Q: How does a nanobody grip a surface made largely of beta strands, where greasy side chains lie among serines and charged groups? The target is an HPr domain-containing protein from Fictibacillus.

Target sequence: MKNISSRSYSANGKITAAKAMSILKTAHKYKNKVFISREGMTLPAQQLASLVSFFLTLKEGESFLVIAEGRDADAFLDHLHHQFQ

Starting nanobody: QVQLVESGGGLVQAGGSLRLSCAASGSLGSIVIMGWYRQAPGKERELVAAILNNGYTLYADSVKGRFTISRDNAKNTVYLQMNSLKPEDTAVYYCNFQTYDGRRKVGPNDKYWGKGTPVTVSS

The predicted pose of the binder on its target:
Amino acid sequence: MKNISSRSYSANGKITAAKAMSILKTAHKYKNKVFISREGMTLPAQQLASLVSFFLTLKEGESFLVIAEGRDADAFLDHLHHQFQ
Amino acid sequence: QVQLVESGGGLVQAGGSLRLSCAASGSLGSIVIMGWYRQAPGKERELVAAILNNGYTLYADSVKGRFTISRDNAKNTVYLQMNSLKPEDTAVYYCNFQTYDGRRKVGPNDKYWGKGTPVTVSS
Repeated sequence: MKNISSRSYSANGKITAAKAMSILKTAHKYKNKVFISREGMTLPAQQLASLVSFFLTLKEGESFLVIAEGRDADAFLDHLHHQFQ
Repeated sequence: QVQLVESGGGLVQAGGSLRLSCAASGSLGSIVIMGWYRQAPGKERELVAAILNNGYTLYADSVKGRFTISRDNAKNTVYLQMNSLKPEDTAVYYCNFQTYDGRRKVGPNDKYWGKGTPVTVSS
């Protein structure tokens, strides 16, 4: 069953290019369309450069959204939890 | 408490059209996803269409080209224009809003569901 879901995450600690790459690889594995959102601005999360640029503008402790559409969207979002602990 | 109110459902002949509306009563945080789901008897609820706060739209393959989702941000309202209806579109249609609360830094976002509006498409 395809759905669309979202989850909030915190930018505690530095979010590196390696973490951004892991997000993309995980999204590919789950075959989800992924968007990242901050302060009402929502962008596709399909390219590493876009993710890195997004994360470089986050303040310490600032929250952001990941939106996922696909068969296993909730599982993908739960899996990302470990990426941002 | 926030309630979502659907309207516009009903009985229509195959090939006809309906426009569904869904509005929130009460105050919501930032709405990031507005969507329509449907559930036919004996089947699981399925995503029909969604619109994100950046205007990006998503459609189930079964409705592409026939259904159009849109939103009115000033009224916190989502619409589903349903054209070229088929008997297999018969279902209860539910709207769903997902919101972002800046006070919550981690966790699933709040999801709000309407009570549903029945749509019957006769052959």

A: It must bury nonpolar surface while finding partners for the polar groups it covers. All structures and binding effects here are computed predictions rather than laboratory measurements. Numbering runs sequentially along each chain, and every substitution is in the nanobody.

Q: The starting design is the current lead. Its CDR3 Pro108 grazes target Ser6 and Arg7. Does P108Y increase binding, decrease it or leave it unchanged?

A: Predicted binding is unchanged. Tyr108 only brushes target Ser8, so the ring seems to find little to hold.

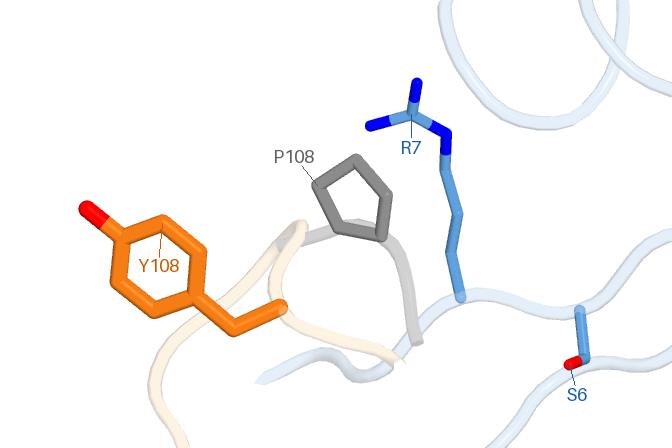
P108Y near target Ser6 and Arg7, with the old side chain gray, the new one orange and target residues blue. Here and below, any dashes link polar atoms that lie close in one sampled model; the description keeps to bonds found in a majority of the models.

Q: CDR1 Val32 rests on target Leu65, and CDR3 Gly107 forms a backbone hydrogen bond with target Ser8. Would V32Q/G107E disrupt binding?

A: Yes, predicted binding weakens. Gln32 keeps the packing and bonds to target Ser37, but Glu107 and binder Asn109 lose their bonds to Ser8. That suggests a disturbed CDR3, though neither substitution is isolated.

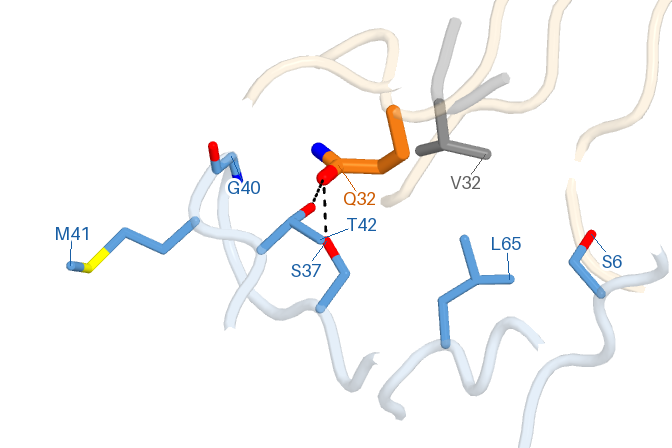
V32Q near target Ser37 and Leu65.

Q: CDR2 Leu52 lies against target Phe35 and Ile67. Is L52R better, worse or the same as the current lead?

A: About the same, as modelled. Arginine keeps both contacts, probably through its hydrocarbon stem, and reaches target Ile4, while binder Asn53 and Asn54 lose hydrogen bonds to target Thr42.

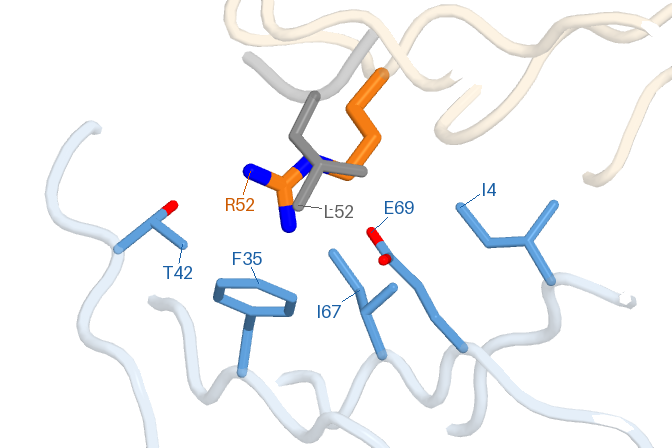
L52R near target Ile4, Phe35 and Ile67.

Q: CDR1 Ile33 covers target Ile4 and Ile67, and CDR2 Asn53 bonds to target Thr42. CDR3 Lys111 bonds to target Ser5 and forms a salt bridge with Asp74. Does I33R/N53F/K111S damage the interface?

A: Yes, predicted binding suffers greatly, and no reliable arrangement emerges. Charge on a greasy patch and a missing salt bridge are plausible causes, but cannot be separated.

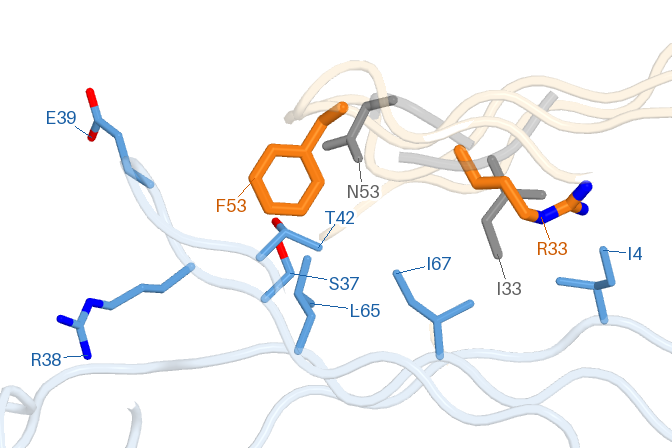
I33R and N53F with target Ile4, Thr42 and Ile67.

Q: CDR2 Tyr56 leans on target Phe35, while CDR3 Val106 skims target Ser8 through Ser10 and His81. How does Y56R/V106L alter the interaction?

A: The predicted interaction is diminished, although Arg56 still meets Phe35 and Leu106 settles against target Tyr9 and His81. The contacts do not explain this; losing an aromatic pairing is one possibility.

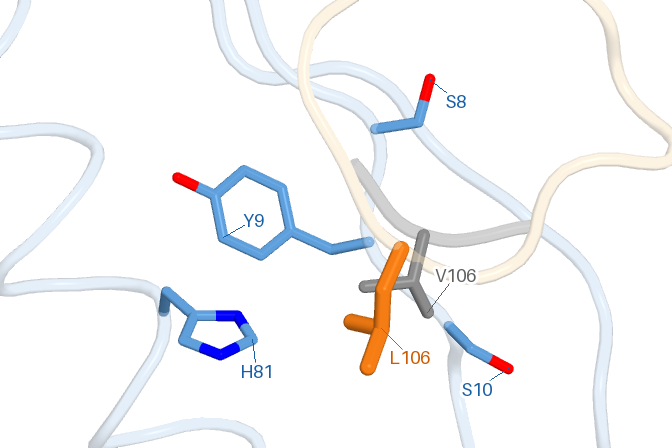
V106L near target Tyr9 and His81.

Q: CDR2 Leu58 touches target Ile4 and Glu69. Does L58K retain, exceed or fall short of the current lead's binding?

A: It is predicted to retain it. Lys58 lies against Glu69 but near target Lys2, so attraction and repulsion may cancel.

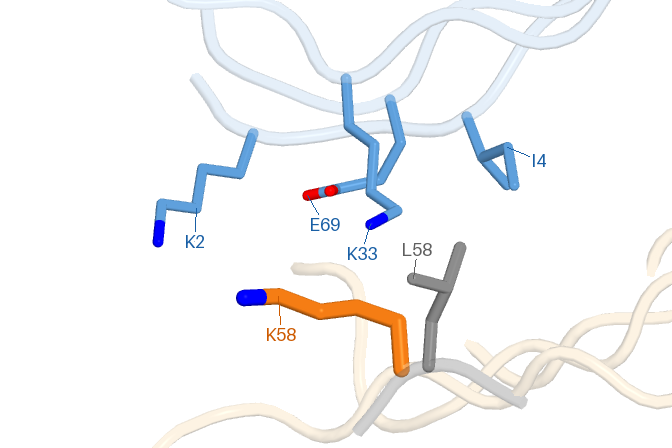
L58K near target Lys2 and Glu69.

Q: Leu52 contacts target Phe35 and Ile67, Val106 sits loosely by target Tyr9, and Gly107 pairs with target Ser8. How would you classify binding after L52S/V106I/G107S?

A: Sharply decreased in the prediction, with no trustworthy placement of the nanobody. Ser52 may give up hydrophobic packing while Ser107 disturbs backbone pairing.

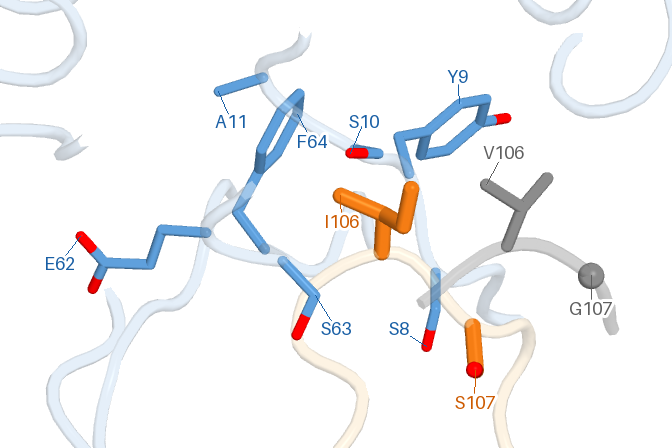
V106I and G107S laid onto the earlier design's pose, near target Ser8, Tyr9 and Ser10.

Q: CDR3 Arg104 makes glancing contact with target Ser8 and Ser63. Would R104Y disrupt binding?

A: No, modelled binding looks undisturbed. Tyr104 rests on target Gly61 and Glu62, and the neighboring binder backbone bonds to target Ser63, yet these additions bring no clear benefit.

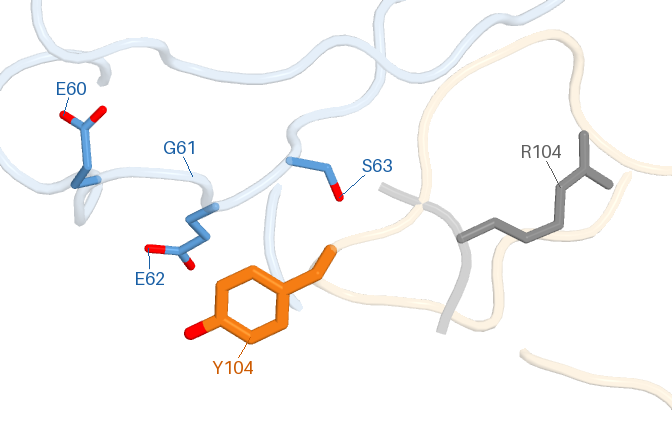
R104Y near target Gly61, Glu62 and Ser63, with the old binder laid onto the new pose.

Q: Ile33 sits on target Ile4 and Ile67, and the CDR3 Lys105 backbone pairs with target Tyr9 and Ser10. Is I33Y/K105R better, worse or the same?

A: Computed binding is much the same. Tyr33 packs against target Ile4 and Ser5 and bonds to the Ile4 backbone, while Arg105 loses the pairing. Gain and loss may balance.

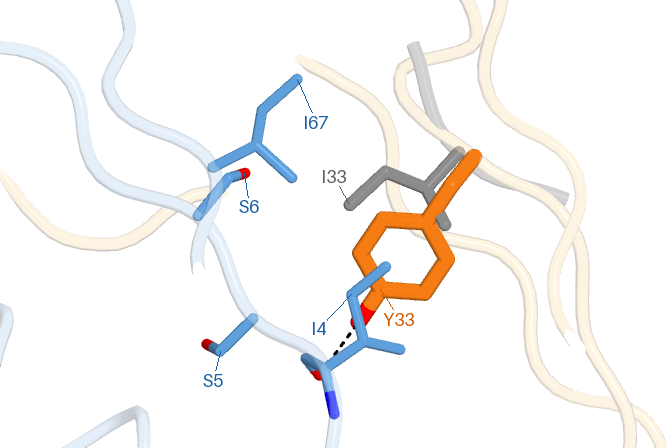
I33Y near target Ile4, Ser5 and Ile67.

Q: Gly107 shares a backbone hydrogen bond with target Ser8. Does G107R alone damage the interface?

A: Yes, binding is expected to suffer. Arg107 loses that bond and merely grazes target Arg7 and Ser8. Glycine, having no side chain, probably lets the backbones approach closely.

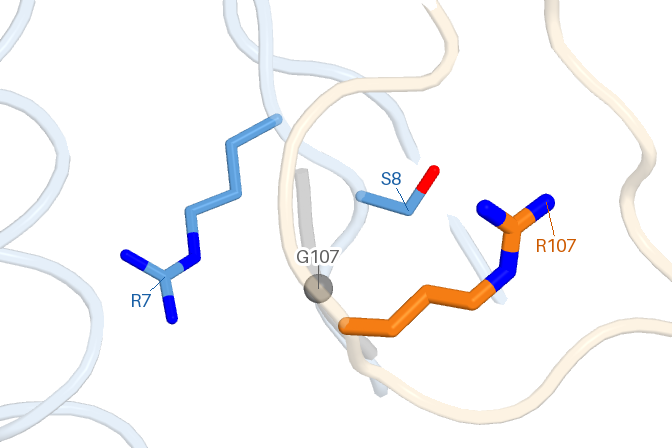
G107R near target Arg7 and Ser8.

Q: CDR3 Tyr100 bonds to target Ser63 and covers Leu65, while Arg104 brushes target Ser8 and Ser63. What does Y100N/R104K do to the interaction?

A: It leaves the predicted interaction essentially unaltered. Asn100 bonds to target Ser8 and binder Asn109 gains backbone pairing with target Ser6, perhaps offsetting the lost ring. Lys104 stays peripheral.

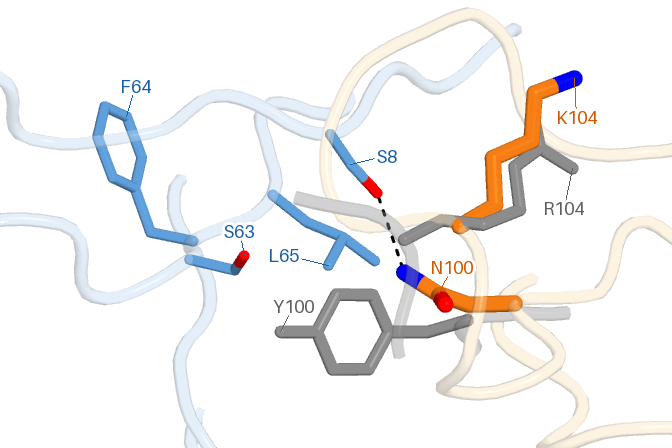
Y100N/R104K near target Ser8, Ser63 and Leu65.

Q: CDR3 Gly102 scarcely reaches target Ser63. Does G102R retain, exceed or fall short of the binding of the current lead, still the starting design?

A: It exceeds it in the prediction and becomes the current lead. Arg102 only brushes target Glu39, though their opposite charges may help. Elsewhere, framework Leu47 gains backbone pairing with target Lys2, Val32 reaches target Ile67, and the Lys105 backbone bonds to target Ser63.

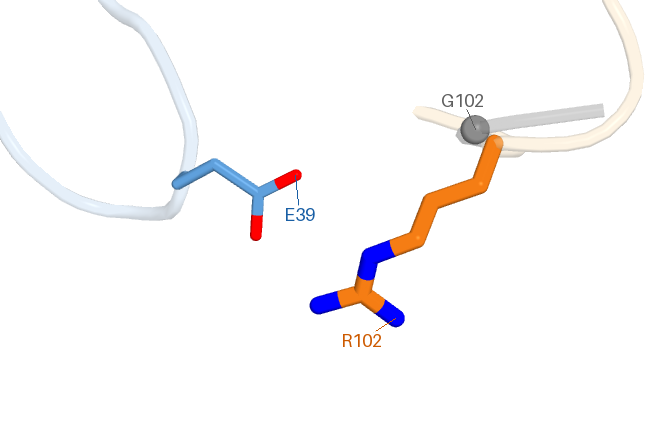
G102R near target Glu39.

Q: Val106 now rests on target Ser10. Is binding increased, decreased or unchanged by V106N?

A: Unchanged, as modelled, so it is not kept. Asn106 lightly touches target Ser8, Tyr9 and His81. Binder Arg102 gains a salt bridge to target Glu39, possibly compensating for lost packing.

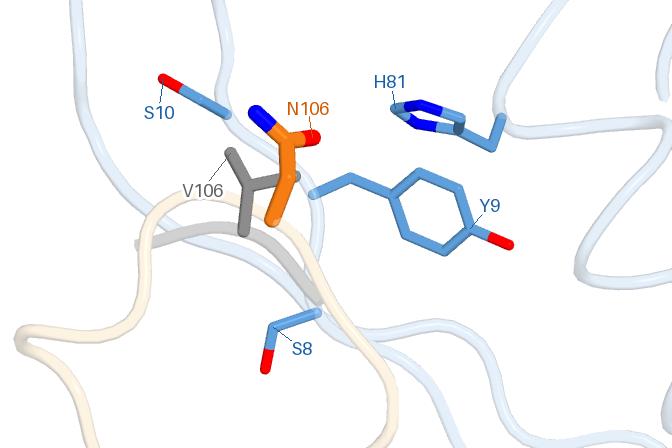
V106N near target Ser10 and His81.

Q: Leu52 meets target Phe35 and Ile67, Leu58 meets target Lys33 and Glu69, and CDR3 Gln98 hydrogen-bonds to target Ile4 and Ser6. Would L52R/L58S/Q98L disrupt binding?

A: Yes, predicted binding is severely disrupted, leaving the geometry uncertain. Leucine cannot make glutamine's side-chain hydrogen bonds, and serine offers little packing. Since L52R alone is tolerated in the starting design, suspicion falls on the other substitutions or the combination.

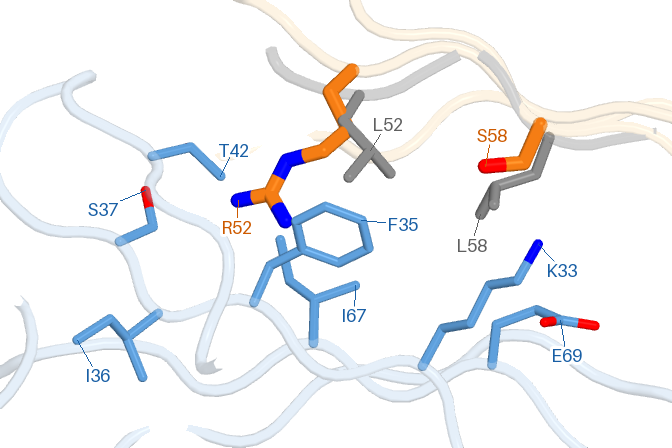
L58S and L52R laid onto the earlier design's pose, near target Lys33, Phe35, Ile67 and Glu69.

Q: Asn53 bonds to target Thr42, and Gly107 to target Ser8. Is N53L/G107F better, worse or the same?

A: Far worse, by prediction. Both bonds vanish; Leu53 hardly reaches target Gly40, and Phe107 leans on target His81. This fits a need for glycine at 107, though Leu53 may contribute.

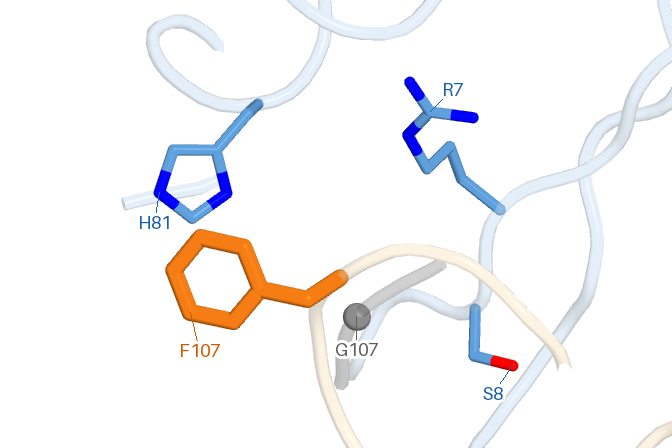
G107F near target Arg7, Ser8 and His81.

Q: Leu52 covers target Phe35 and Ile67, Tyr100 now lies against target Ser8, Ser63 and Leu65, and Val106 touches target Ser10. Does L52I/Y100W/V106N damage the interface?

A: No, predicted binding benefits, and this becomes the current lead. Ile52 and Trp100 keep their predecessors' partners, Asn106 bonds to target His81, and Arg102 forms a salt bridge with target Glu39. V106N alone is neutral, so a better fit from the branched isoleucine or broader ring may matter, but neither is isolated.

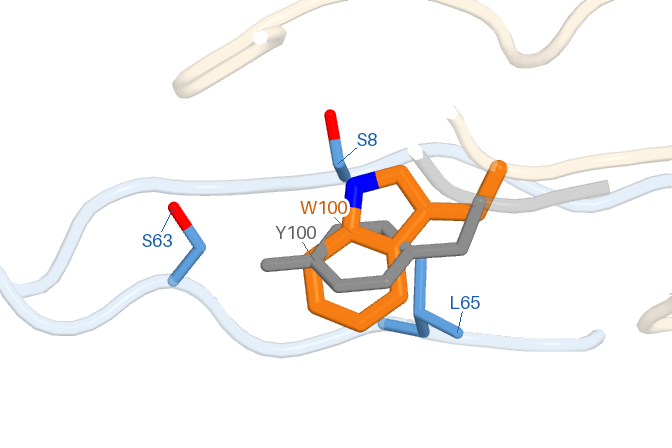
Y100W near target Ser8, Ser63 and Leu65.

Q: Leu58 now packs against target Glu69. How does L58P alter the interaction?

A: The computed interaction is about level, so leucine stays. Pro58 keeps that contact, and binder Tyr56 gains a bond to Glu69, perhaps offsetting lost pairing between Asn109 and target Ser6.

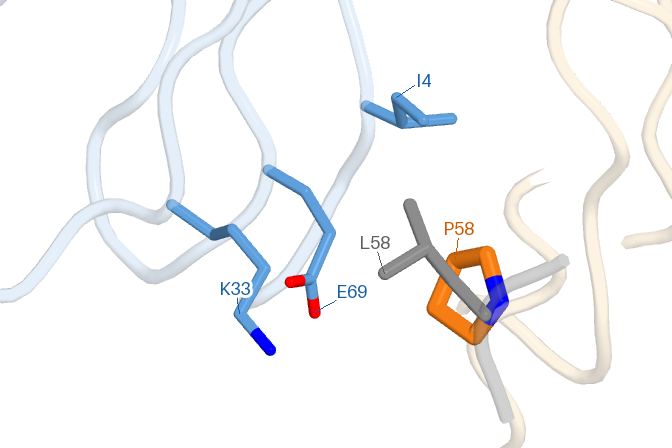
L58P near target Ile4, Lys33 and Glu69.

Q: CDR2 Asn54 rests on target Thr42. CDR3 Asn109 lies along target Ser6 and Arg7, bonding to Ser6 through backbone and side chain. Does N54G/N109G retain, exceed or fall short of the current lead's binding?

A: It is predicted to exceed it and is kept. Gly109 preserves the backbone pairing, Gly54 just grazes Thr42, and binder Tyr56 settles onto target Thr42 and Pro44, although Asn53 loses its hydrogen bonds to the target. Glycine may let the loops seat more comfortably, but neither substitution can take sole credit.

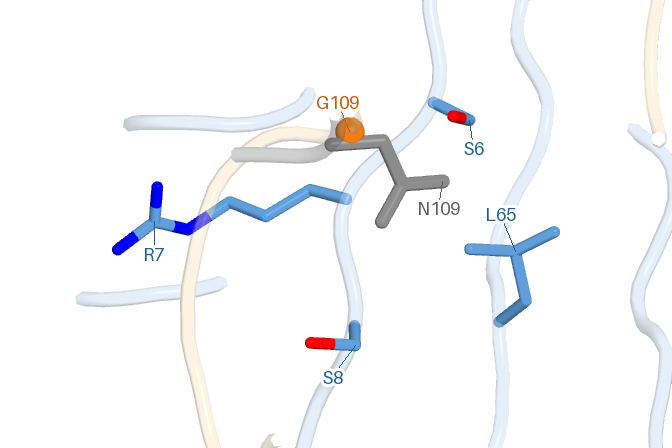
N109G near target Ser6, Arg7 and Ser8.

Q: Which design comes out best overall?

A: The one carrying L52I/N54G/Y100W/G102R/V106N/N109G, predicted to bind far better than the start, with a confidently modelled interface.

Final sequence: QVQLVESGGGLVQAGGSLRLSCAASGSLGSIVIMGWYRQAPGKERELVAAIINGGYTLYADSVKGRFTISRDNAKNTVYLQMNSLKPEDTAVYYCNFQTWDRRRKNGPGDKYWGKGTPVTVSS

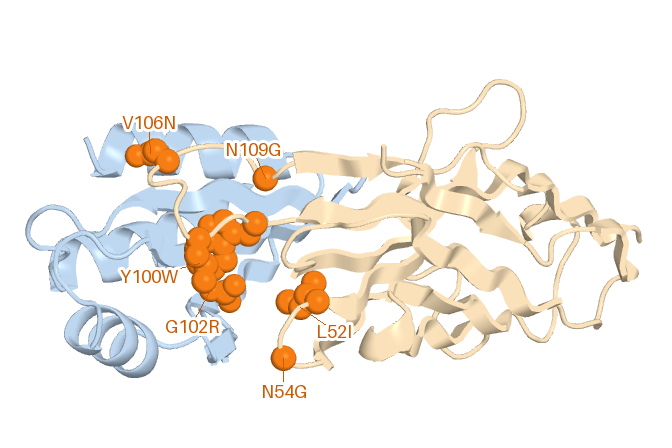
The final complex, with the target pale blue, the binder pale orange and side chains that differ from the start as orange spheres.

Q: What does this target want from a binder?

A: The predictions favor a CDR3 backbone paired along a target strand: Lys105 with target Ser10, Gly107 with target Ser8, and Gly109 with target Ser6. They also favor nonpolar and aromatic cover for target Ile4, Phe35, Leu65 and Ile67, supplied by binder Val32, Ile33, Leu47, Ile52, Tyr56 and Trp100.

Polar partners complete the interface: positive side chains at 102 and 111 facing target Glu39 and Asp74, and amides at 98 and 106 bonding to the target's Ile4 backbone and His81.

The clearest thing to avoid is a side chain at 107, since every variant with one fares worse. Combinations that remove hydrophobic packing and hydrogen-bonding groups together are also disfavored, while individual substitutions at 58, 104 and 108 make little predicted difference.